# Designing a nanobody against a DUF1811 protein

The target is a DUF1811 family protein from Virgibacillus.

Target sequence: MAHPYKRYSIEQLQAEEELLREKLQKAEALGQRNYIAVHRRKIEIVRSYMLDASAFRPGDMRELKEDHEHYFKIDEVSGVVAWGHRIHKGNHETSGEREAVLLDLLGEKSK

Starting nanobody sequence: DVQLVESGGGLVQPGGSLRLSCAASESIDFLDVMAWYRQGPGEQRELVAVITGDGSTGYADSVKGRFTISRDNAKNMVYLLMSNLRPEDTAVYYCNRFNEGPWGQGTQVTVSS

Here is the predicted structure of the unmutated complex.
Amino acid sequence: MAHPYKRYSIEQLQAEEELLREKLQKAEALGQRNYIAVHRRKIEIVRSYMLDASAFRPGDMRELKEDHEHYFKIDEVSGVVAWGHRIHKGNHETSGEREAVLLDLLGEKSK
Amino acid sequence: DVQLVESGGGLVQPGGSLRLSCAASESIDFLDVMAWYRQGPGEQRELVAVITGDGSTGYADSVKGRFTISRDNAKNMVYLLMSNLRPEDTAVYYCNRFNEGPWGQGTQVTVSS
């Protein structure tokens, strides 16, 4: 019997996202920058759990939702995190150190 | 508002082991992705390891196979077990939520004969 990794169902994850978005709205209204960042990250994590991680594969070149100047080239996926490097769209050079990115922050595959 | 305090660093010989600890002032839950970073002399801070709430882990290539990240949510702790240490592992090690600042003081690891 495979070990079932199961904290939440999809319905429970959707409900959790809704609660986090309420907390985010309150933090935004109060100008609480540290809480805003925390709630946004947790929303990204919840959404990453709702994705099919097997759709993200080593070798993929992906858009980044928060960086339009680079692709992200995946070399490994661990849970809801993809490891890889940013590749500059203009000159196709690898930028920076190997990093980890939540799956929710990755967009469509590039050609 | 979460404070993270690193400890367990020290001076160790090449090939030695250390276990770093990270104590959080507030609960760590399933939705917290935790990470260890390090910064060597004159170098940029780099990601060393991550652990997700489901227990999945990932490592920088330079430490893979030698370091193990773990977490104990009931104790609000994150750990980094470092084995087969090398001089290039010398750095200040920081614990944090993944891609979050601000940074604590860290804990110094020095690998020297």

All structures and binding changes here are computed predictions, not measurements.

## The CDR loops and their flanks

Problem: The binder's Gly53, in CDR2, grazes target Tyr5 and Tyr49. Does Gly53Asn help, hurt or make no difference?

Solution: It hurts predicted binding, so the starting design remains the parent sequence. Asn53 adds no contact, while binder Phe30 leaves target Tyr49 and binder Asp32 loses its salt bridge to target Lys42. The loop may need glycine's small size or flexibility.

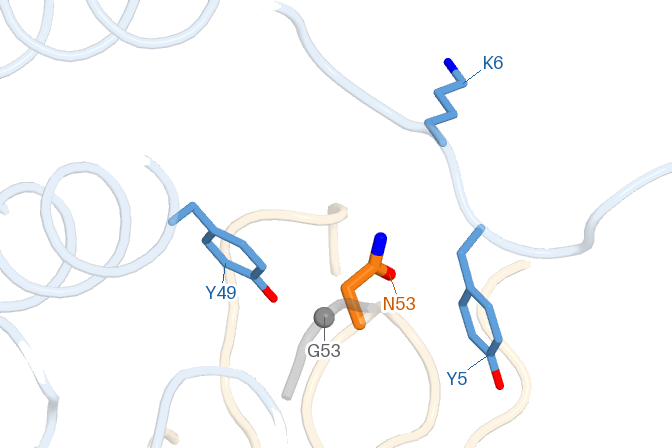
Gly53Asn near target Tyr5 and Tyr49, with the old side chain gray, the new one orange and target residues blue. Each close-up shows one of several predicted models, with close polar atoms joined by dashes; the text follows the consensus of the predictions, so the two can differ.

Problem: Binder Asp54 rests on target Tyr49 and makes a backbone hydrogen bond with it; binder Phe98 covers target Ala100 and Leu102. Does Asp54Met+Phe98Glu weaken binding?

Solution: Yes, predicted binding is far weaker. The candidate cannot be placed reliably, so contacts offer no explanation. A charge on a nonpolar patch could be costly, but neither change is tested alone.

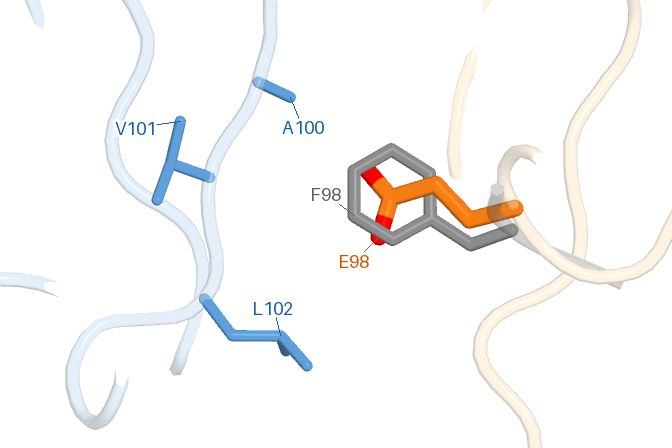
Phe98Glu, laid onto the parent's pose, near target Ala100 and Leu102.

Problem: Binder Tyr59 makes a backbone hydrogen bond with target Arg98. How does binding shift, if at all, with Tyr59Phe?

Solution: The prediction hardly shifts, and the parent sequence stays. Phe59 keeps the bond, suggesting the hydroxyl is dispensable, although binder Asp29 and Leu31 lose contact with target Lys42.

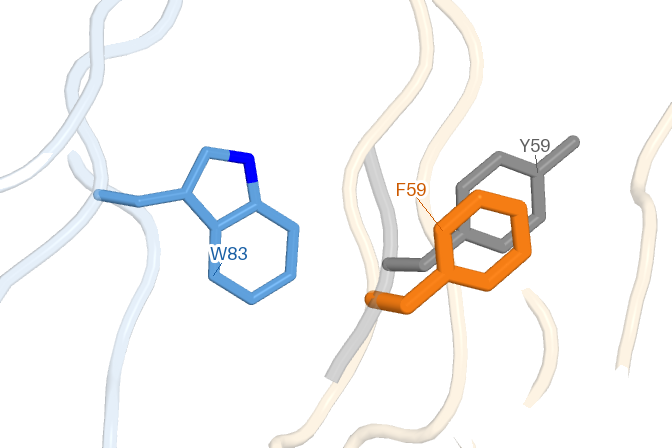
Tyr59Phe beside target Trp83.

Problem: Binder Asp32 forms a salt bridge with target Lys42, binder Thr52 meets target Val80, and binder Tyr59 bonds to target Arg98. How does Asp32Ser+Thr52Ile+Tyr59Gln rate?

Solution: It hurts predicted binding badly and is dropped. No dependable bound arrangement emerges. Losing the charge opposite target Lys42 is a plausible cause, but the other changes may contribute.

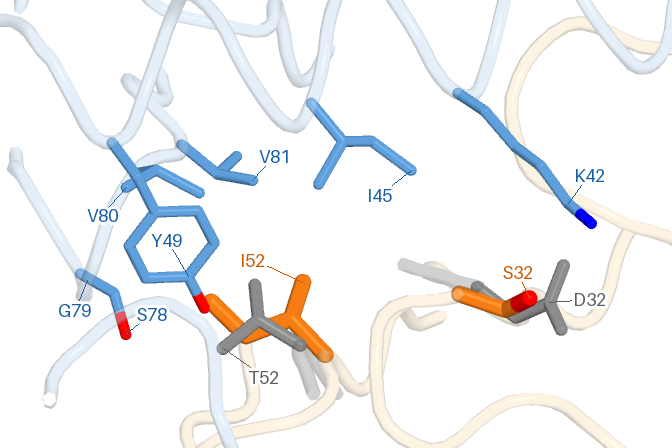
Thr52Ile and Asp32Ser with target Lys42, Ile45, Tyr49 and Val80.

Problem: Binder Val33 sits against target Ile45, binder Tyr59 bonds to target Arg98, and binder Asn99 skims target Arg41 and Ala100. Does Val33Ile+Tyr59Phe+Asn99Arg make a weaker binder?

Solution: No, a stronger one is predicted, and it becomes the parent sequence. Ile33 and Phe59 keep the same partners, and Arg99 only brushes target Arg41. Binder Asp29 and Leu31 again leave target Lys42. Since Tyr59Phe alone is neutral, the gain probably involves the other changes, perhaps through a snugger fit of isoleucine.

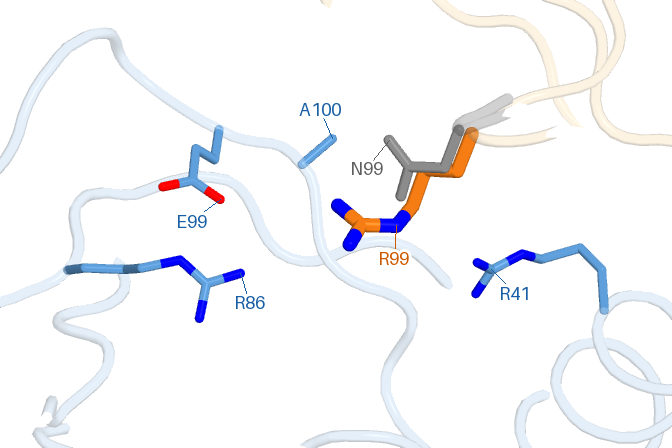
Asn99Arg near target Arg41, Glu99 and Ala100.

Problem: Binder Leu31 lies against target Glu16 and Val46, and binder Asp32 pairs with target Lys42. Which way, if any, does Leu31Tyr+Asp32Tyr move binding?

Solution: Predicted binding moves sharply downward, and the candidate is discarded. Tyr31 hydrogen-bonds to target Glu16 and Tyr32 to target Lys42, but the salt bridge at position 32 goes, as does one between binder Asp54 and target Arg7. Neutral hydrogen bonds may be poor replacements for those charge pairs.

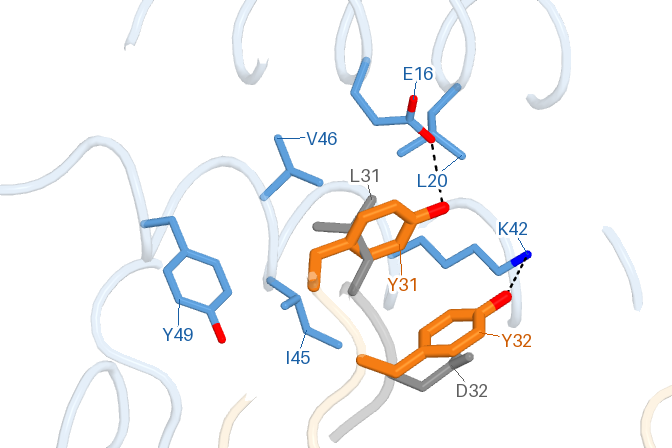
Leu31Tyr+Asp32Tyr among target Glu16, Lys42 and Val46.

## CDR2 and CDR3

Problem: Binder Ser56 has only slight contact with target Ser78 and Gly79. Is Ser56His helpful, harmful or neutral?

Solution: It helps predicted binding and joins the parent sequence. His56 settles against both residues, its ring probably spanning a gap that serine cannot. Binder Leu31 also reaches target Tyr49, though binder Arg97 nears the like charge of target Lys42.

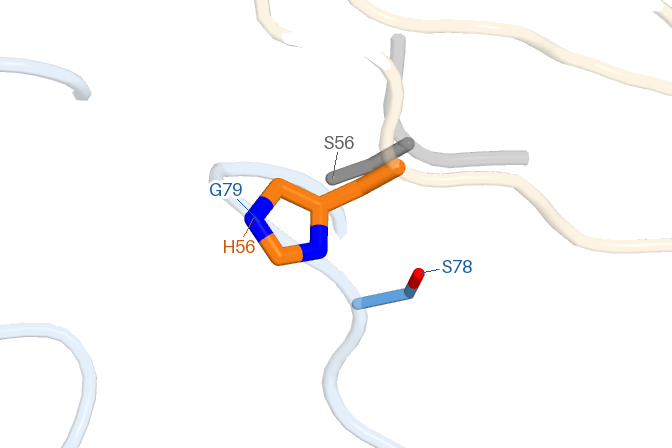
Ser56His beside target Ser78 and Gly79.

Problem: Binder Gly55 grazes target Tyr5, and binder Glu100 grazes target Arg41. Is binding weaker with Gly55Leu+Glu100Ser?

Solution: No, it is predicted to be stronger, and both changes carry forward. Leu55 finds no lasting partner, but Ser100 meets target Val38, and the binder's first two residues engage the helix bearing target Asn34 and Tyr35. Some contacts with target Tyr5 and Arg7 disappear. Closer seating on the helix may explain the gain, though neither change is isolated.

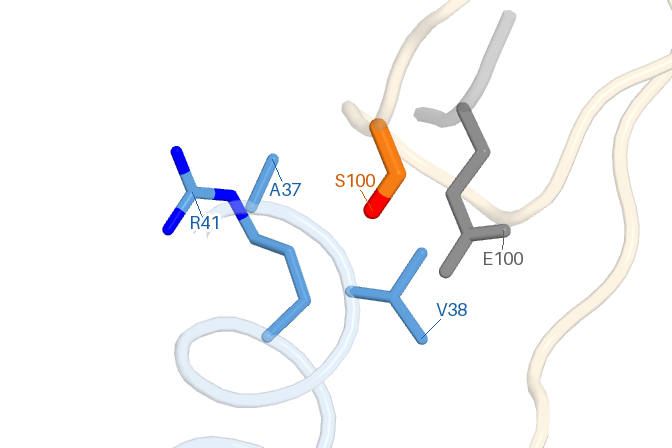
Glu100Ser with target Ala37, Val38 and Arg41.

Problem: Binder Gly58 skims target Trp83. Binder Arg99 now lies against target Arg41, with a backbone hydrogen bond, despite their like charges. Does binding shift with Gly58Asn+Arg99Ser?

Solution: Not appreciably in the prediction, so the parent sequence stands. Asn58 contacts target Trp83 and hydrogen-bonds to target Glu76 and Arg98, while Ser99 largely releases target Arg41. Gains and losses may cancel.

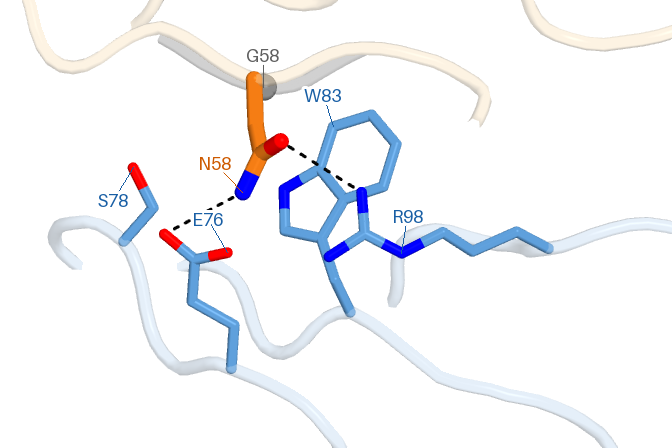
Gly58Asn among target Glu76, Trp83 and Arg98.

## Along the target's helices

Problem: Binder Asp32 pairs with target Lys42, binder Gly101 brushes target Asn34, Ala37 and Val38, and binder Pro102 rests on that same Asn34. How does Asp32Met+Gly101Ala+Pro102Leu rate?

Solution: It hurts modelled binding and is dropped. None of the new residues holds a contact, and binder Asp1 and Val2 lose their contacts at target Asn34 and Tyr35. Both the missing salt bridge and a reshaped CDR3 could be responsible.

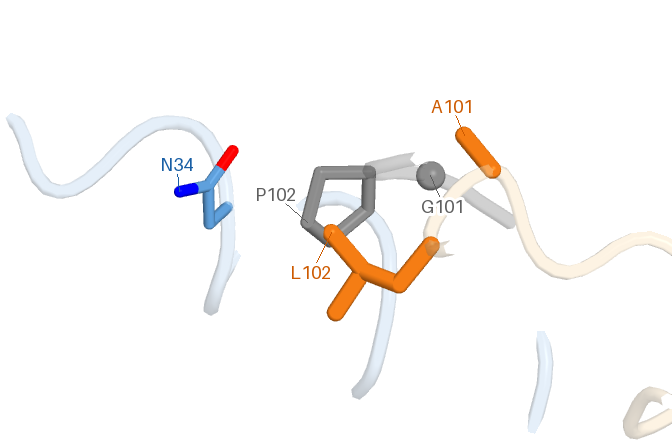
Gly101Ala and Pro102Leu near target Asn34.

Problem: Binder Leu31 touches target Glu16, Val46 and Tyr49; binder Leu55 has no regular partner; binder Phe59 makes the backbone bond with target Arg98. Does Leu31Ala+Leu55Ile+Phe59Gln weaken binding?

Solution: Yes, predicted binding is much weaker, and the parent sequence stays. Ala31 contacts target Tyr5 and Lys42 instead, Ile55 remains free, and Gln59 keeps the bond. Binder Phe30 leaves target Tyr49. Alanine may be too small to seat CDR1, though glutamine at 59 also appears in an earlier large loss.

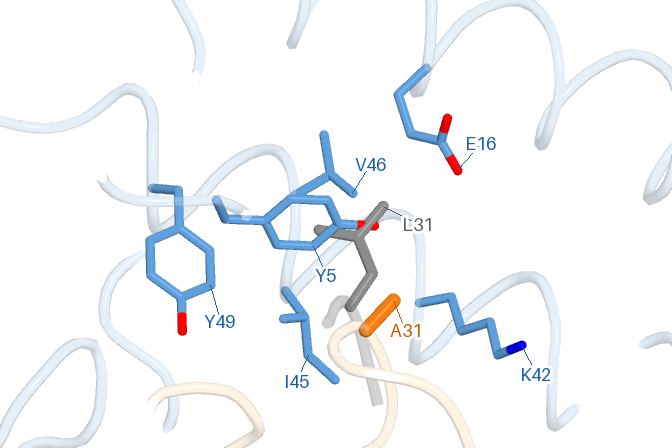
Leu31Ala with target Tyr5, Glu16, Lys42, Val46 and Tyr49.

Problem: Binder Ile33 nestles against target Ile45. How, if at all, does Ile33Tyr shift binding?

Solution: It shifts steeply downward in the prediction, so isoleucine stays. Tyr33 touches target Ile45, Tyr49, Val80, Val81 and Leu102, and hydrogen-bonds to that Tyr49. However, binder Val2, Glu26 and Leu31 lose target Asn34, Tyr35 and Tyr49, respectively. The bulky ring probably levers other parts of the interface out of place.

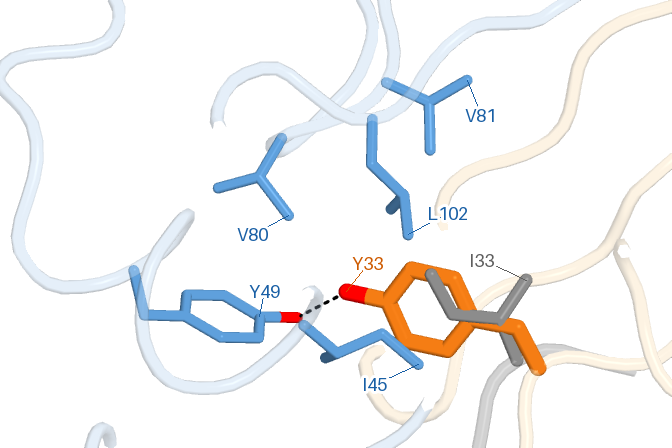
Ile33Tyr among target Ile45, Tyr49, Val80, Val81 and Leu102.

Problem: Binder Leu31 meets target Glu16, Val46 and Tyr49, while binder Asp54 and Arg99 hydrogen-bond to target Tyr49 and Arg41, respectively. Does Leu31Phe+Asp54Thr+Arg99Ser help, hurt or do neither?

Solution: It is predicted to be neutral and is not adopted. Phe31 keeps leucine's partners and adds target Tyr8 and Leu13. Thr54 touches target Tyr5 and Tyr49 without the hydrogen bond, and Ser99 scarcely reaches target Arg41. Extra nonpolar contact may offset the lost bonds.

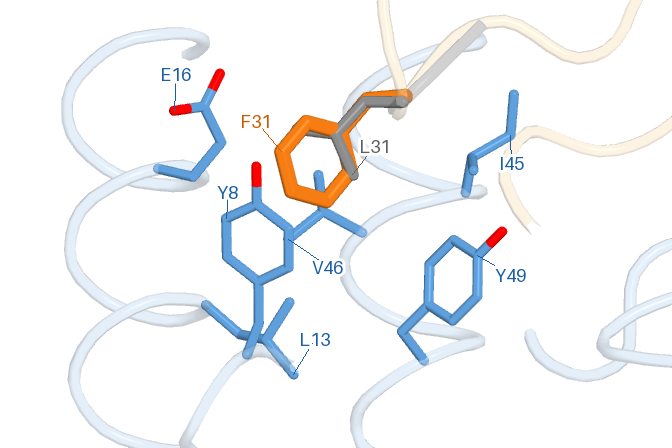
Leu31Phe with target Tyr8, Leu13, Glu16, Val46 and Tyr49.

Problem: Binder Ile33 contacts target Ile45, and binder Gly53 skims target Tyr5 and Tyr49. Does Ile33Val+Gly53Ile make a weaker binder?

Solution: Yes, a far weaker one is predicted, and it is set aside. Val33 loses target Ile45, Ile53 only grazes target Tyr49, and contacts with target Asn34 and Tyr35 are lost. Valine does reach Ile45 in the starting design, so the added bulk at 53 may be displacing the binder.

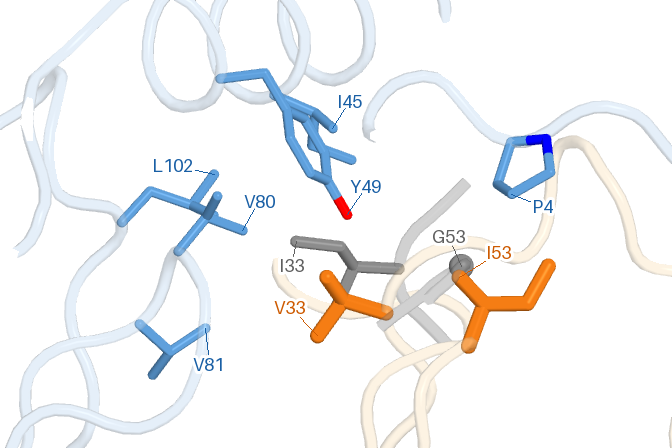
Ile33Val+Gly53Ile near target Ile45, Tyr49 and Val80.

## Around target Tyr5, Arg98 and Arg41

Problem: Binder Leu55 lacks a stable contact, and binder Phe59 bonds to target Arg98. Is there any shift with Leu55Phe+Phe59Tyr?

Solution: Essentially none is predicted, and the parent sequence is kept. Phe55 reaches target Tyr5, Tyr59 retains the backbone bond, and binder Ser100 leaves target Val38. The added aromatic contact seems to bring little net benefit.

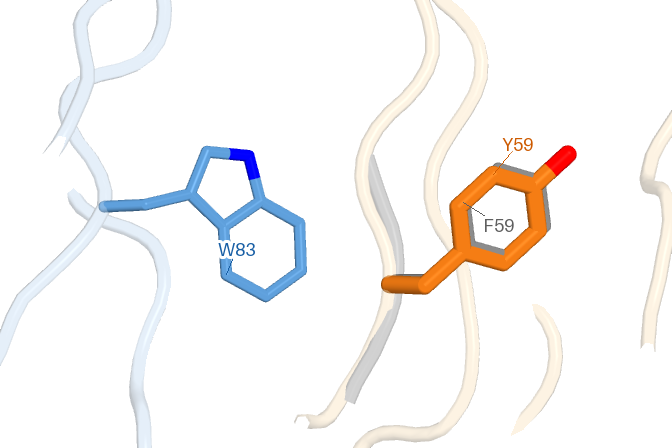
Phe59Tyr beside target Trp83.

Problem: Binder Arg99 lies against the similarly charged target Arg41 and makes a backbone hydrogen bond with it. How does Arg99Asn rate?

Solution: It is neutral for predicted binding, so arginine stays. Asn99 keeps the contact and the bond without the positive charge. With single changes at 59 and 99 both neutral, Val33Ile is the likeliest source of the gain those three changes made together.

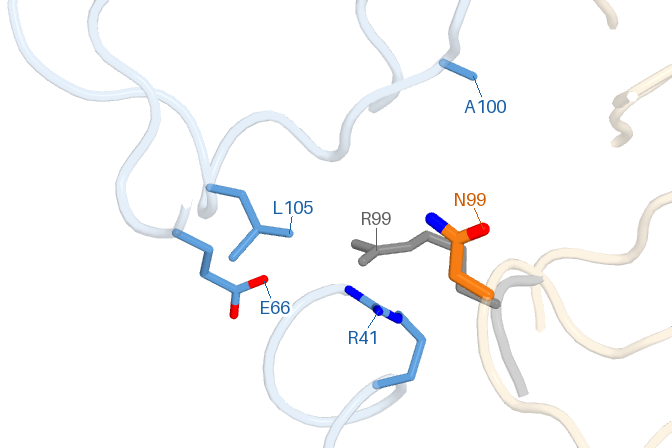
Arg99Asn with target Arg41, Glu66, Ala100 and Leu105.

## The whole interface

The best design carries Val33Ile+Gly55Leu+Ser56His+Tyr59Phe+Asn99Arg+Glu100Ser. Its interface is modelled with confidence, and its predicted binding is far better than the starting design's.

Final sequence: DVQLVESGGGLVQPGGSLRLSCAASESIDFLDIMAWYRQGPGEQRELVAVITGDLHTGFADSVKGRFTISRDNAKNMVYLLMSNLRPEDTAVYYCNRFRSGPWGQGTQVTVSS

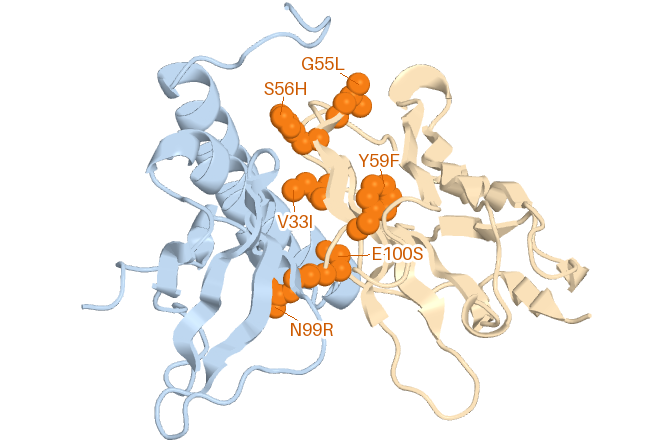
The final complex, with the target pale blue, the binder pale orange and side chains that differ from the start as orange spheres.

The predictions favor nonpolar side chains of the right size against the target's Ile45, Val46 and Tyr49: isoleucine at binder position 33, and leucine or possibly phenylalanine at 31. They also favor Asp32 opposite target Lys42. Every candidate that replaces it fares worse, although each carries other changes too.

In CDR2, the predictions favor glycine at 53 and histidine at 56, the latter against target Ser78 and Gly79. Binder Leu55 and Ser100 are favored as a pair, and contacts with target Asn34 and Tyr35 tend to go with better outcomes. Binder position 59 accepts phenylalanine or tyrosine, and 99 accepts arginine or asparagine.

Other modelled contacts are never tested individually. Binder Phe98 covers target Ala100 and Leu102, binder Leu47 and Val50 meet target Trp83, and binder Asp61 and Lys64 form salt bridges with target Arg98 and Glu76, respectively.

The predictions argue against tyrosine at binder position 33 and added bulk at 53 and, less certainly, against alanine at 31, an uncharged residue at 32, glutamine at 59 and glutamate at 98. A new local contact appears to help only when the rest of the interface stays well seated.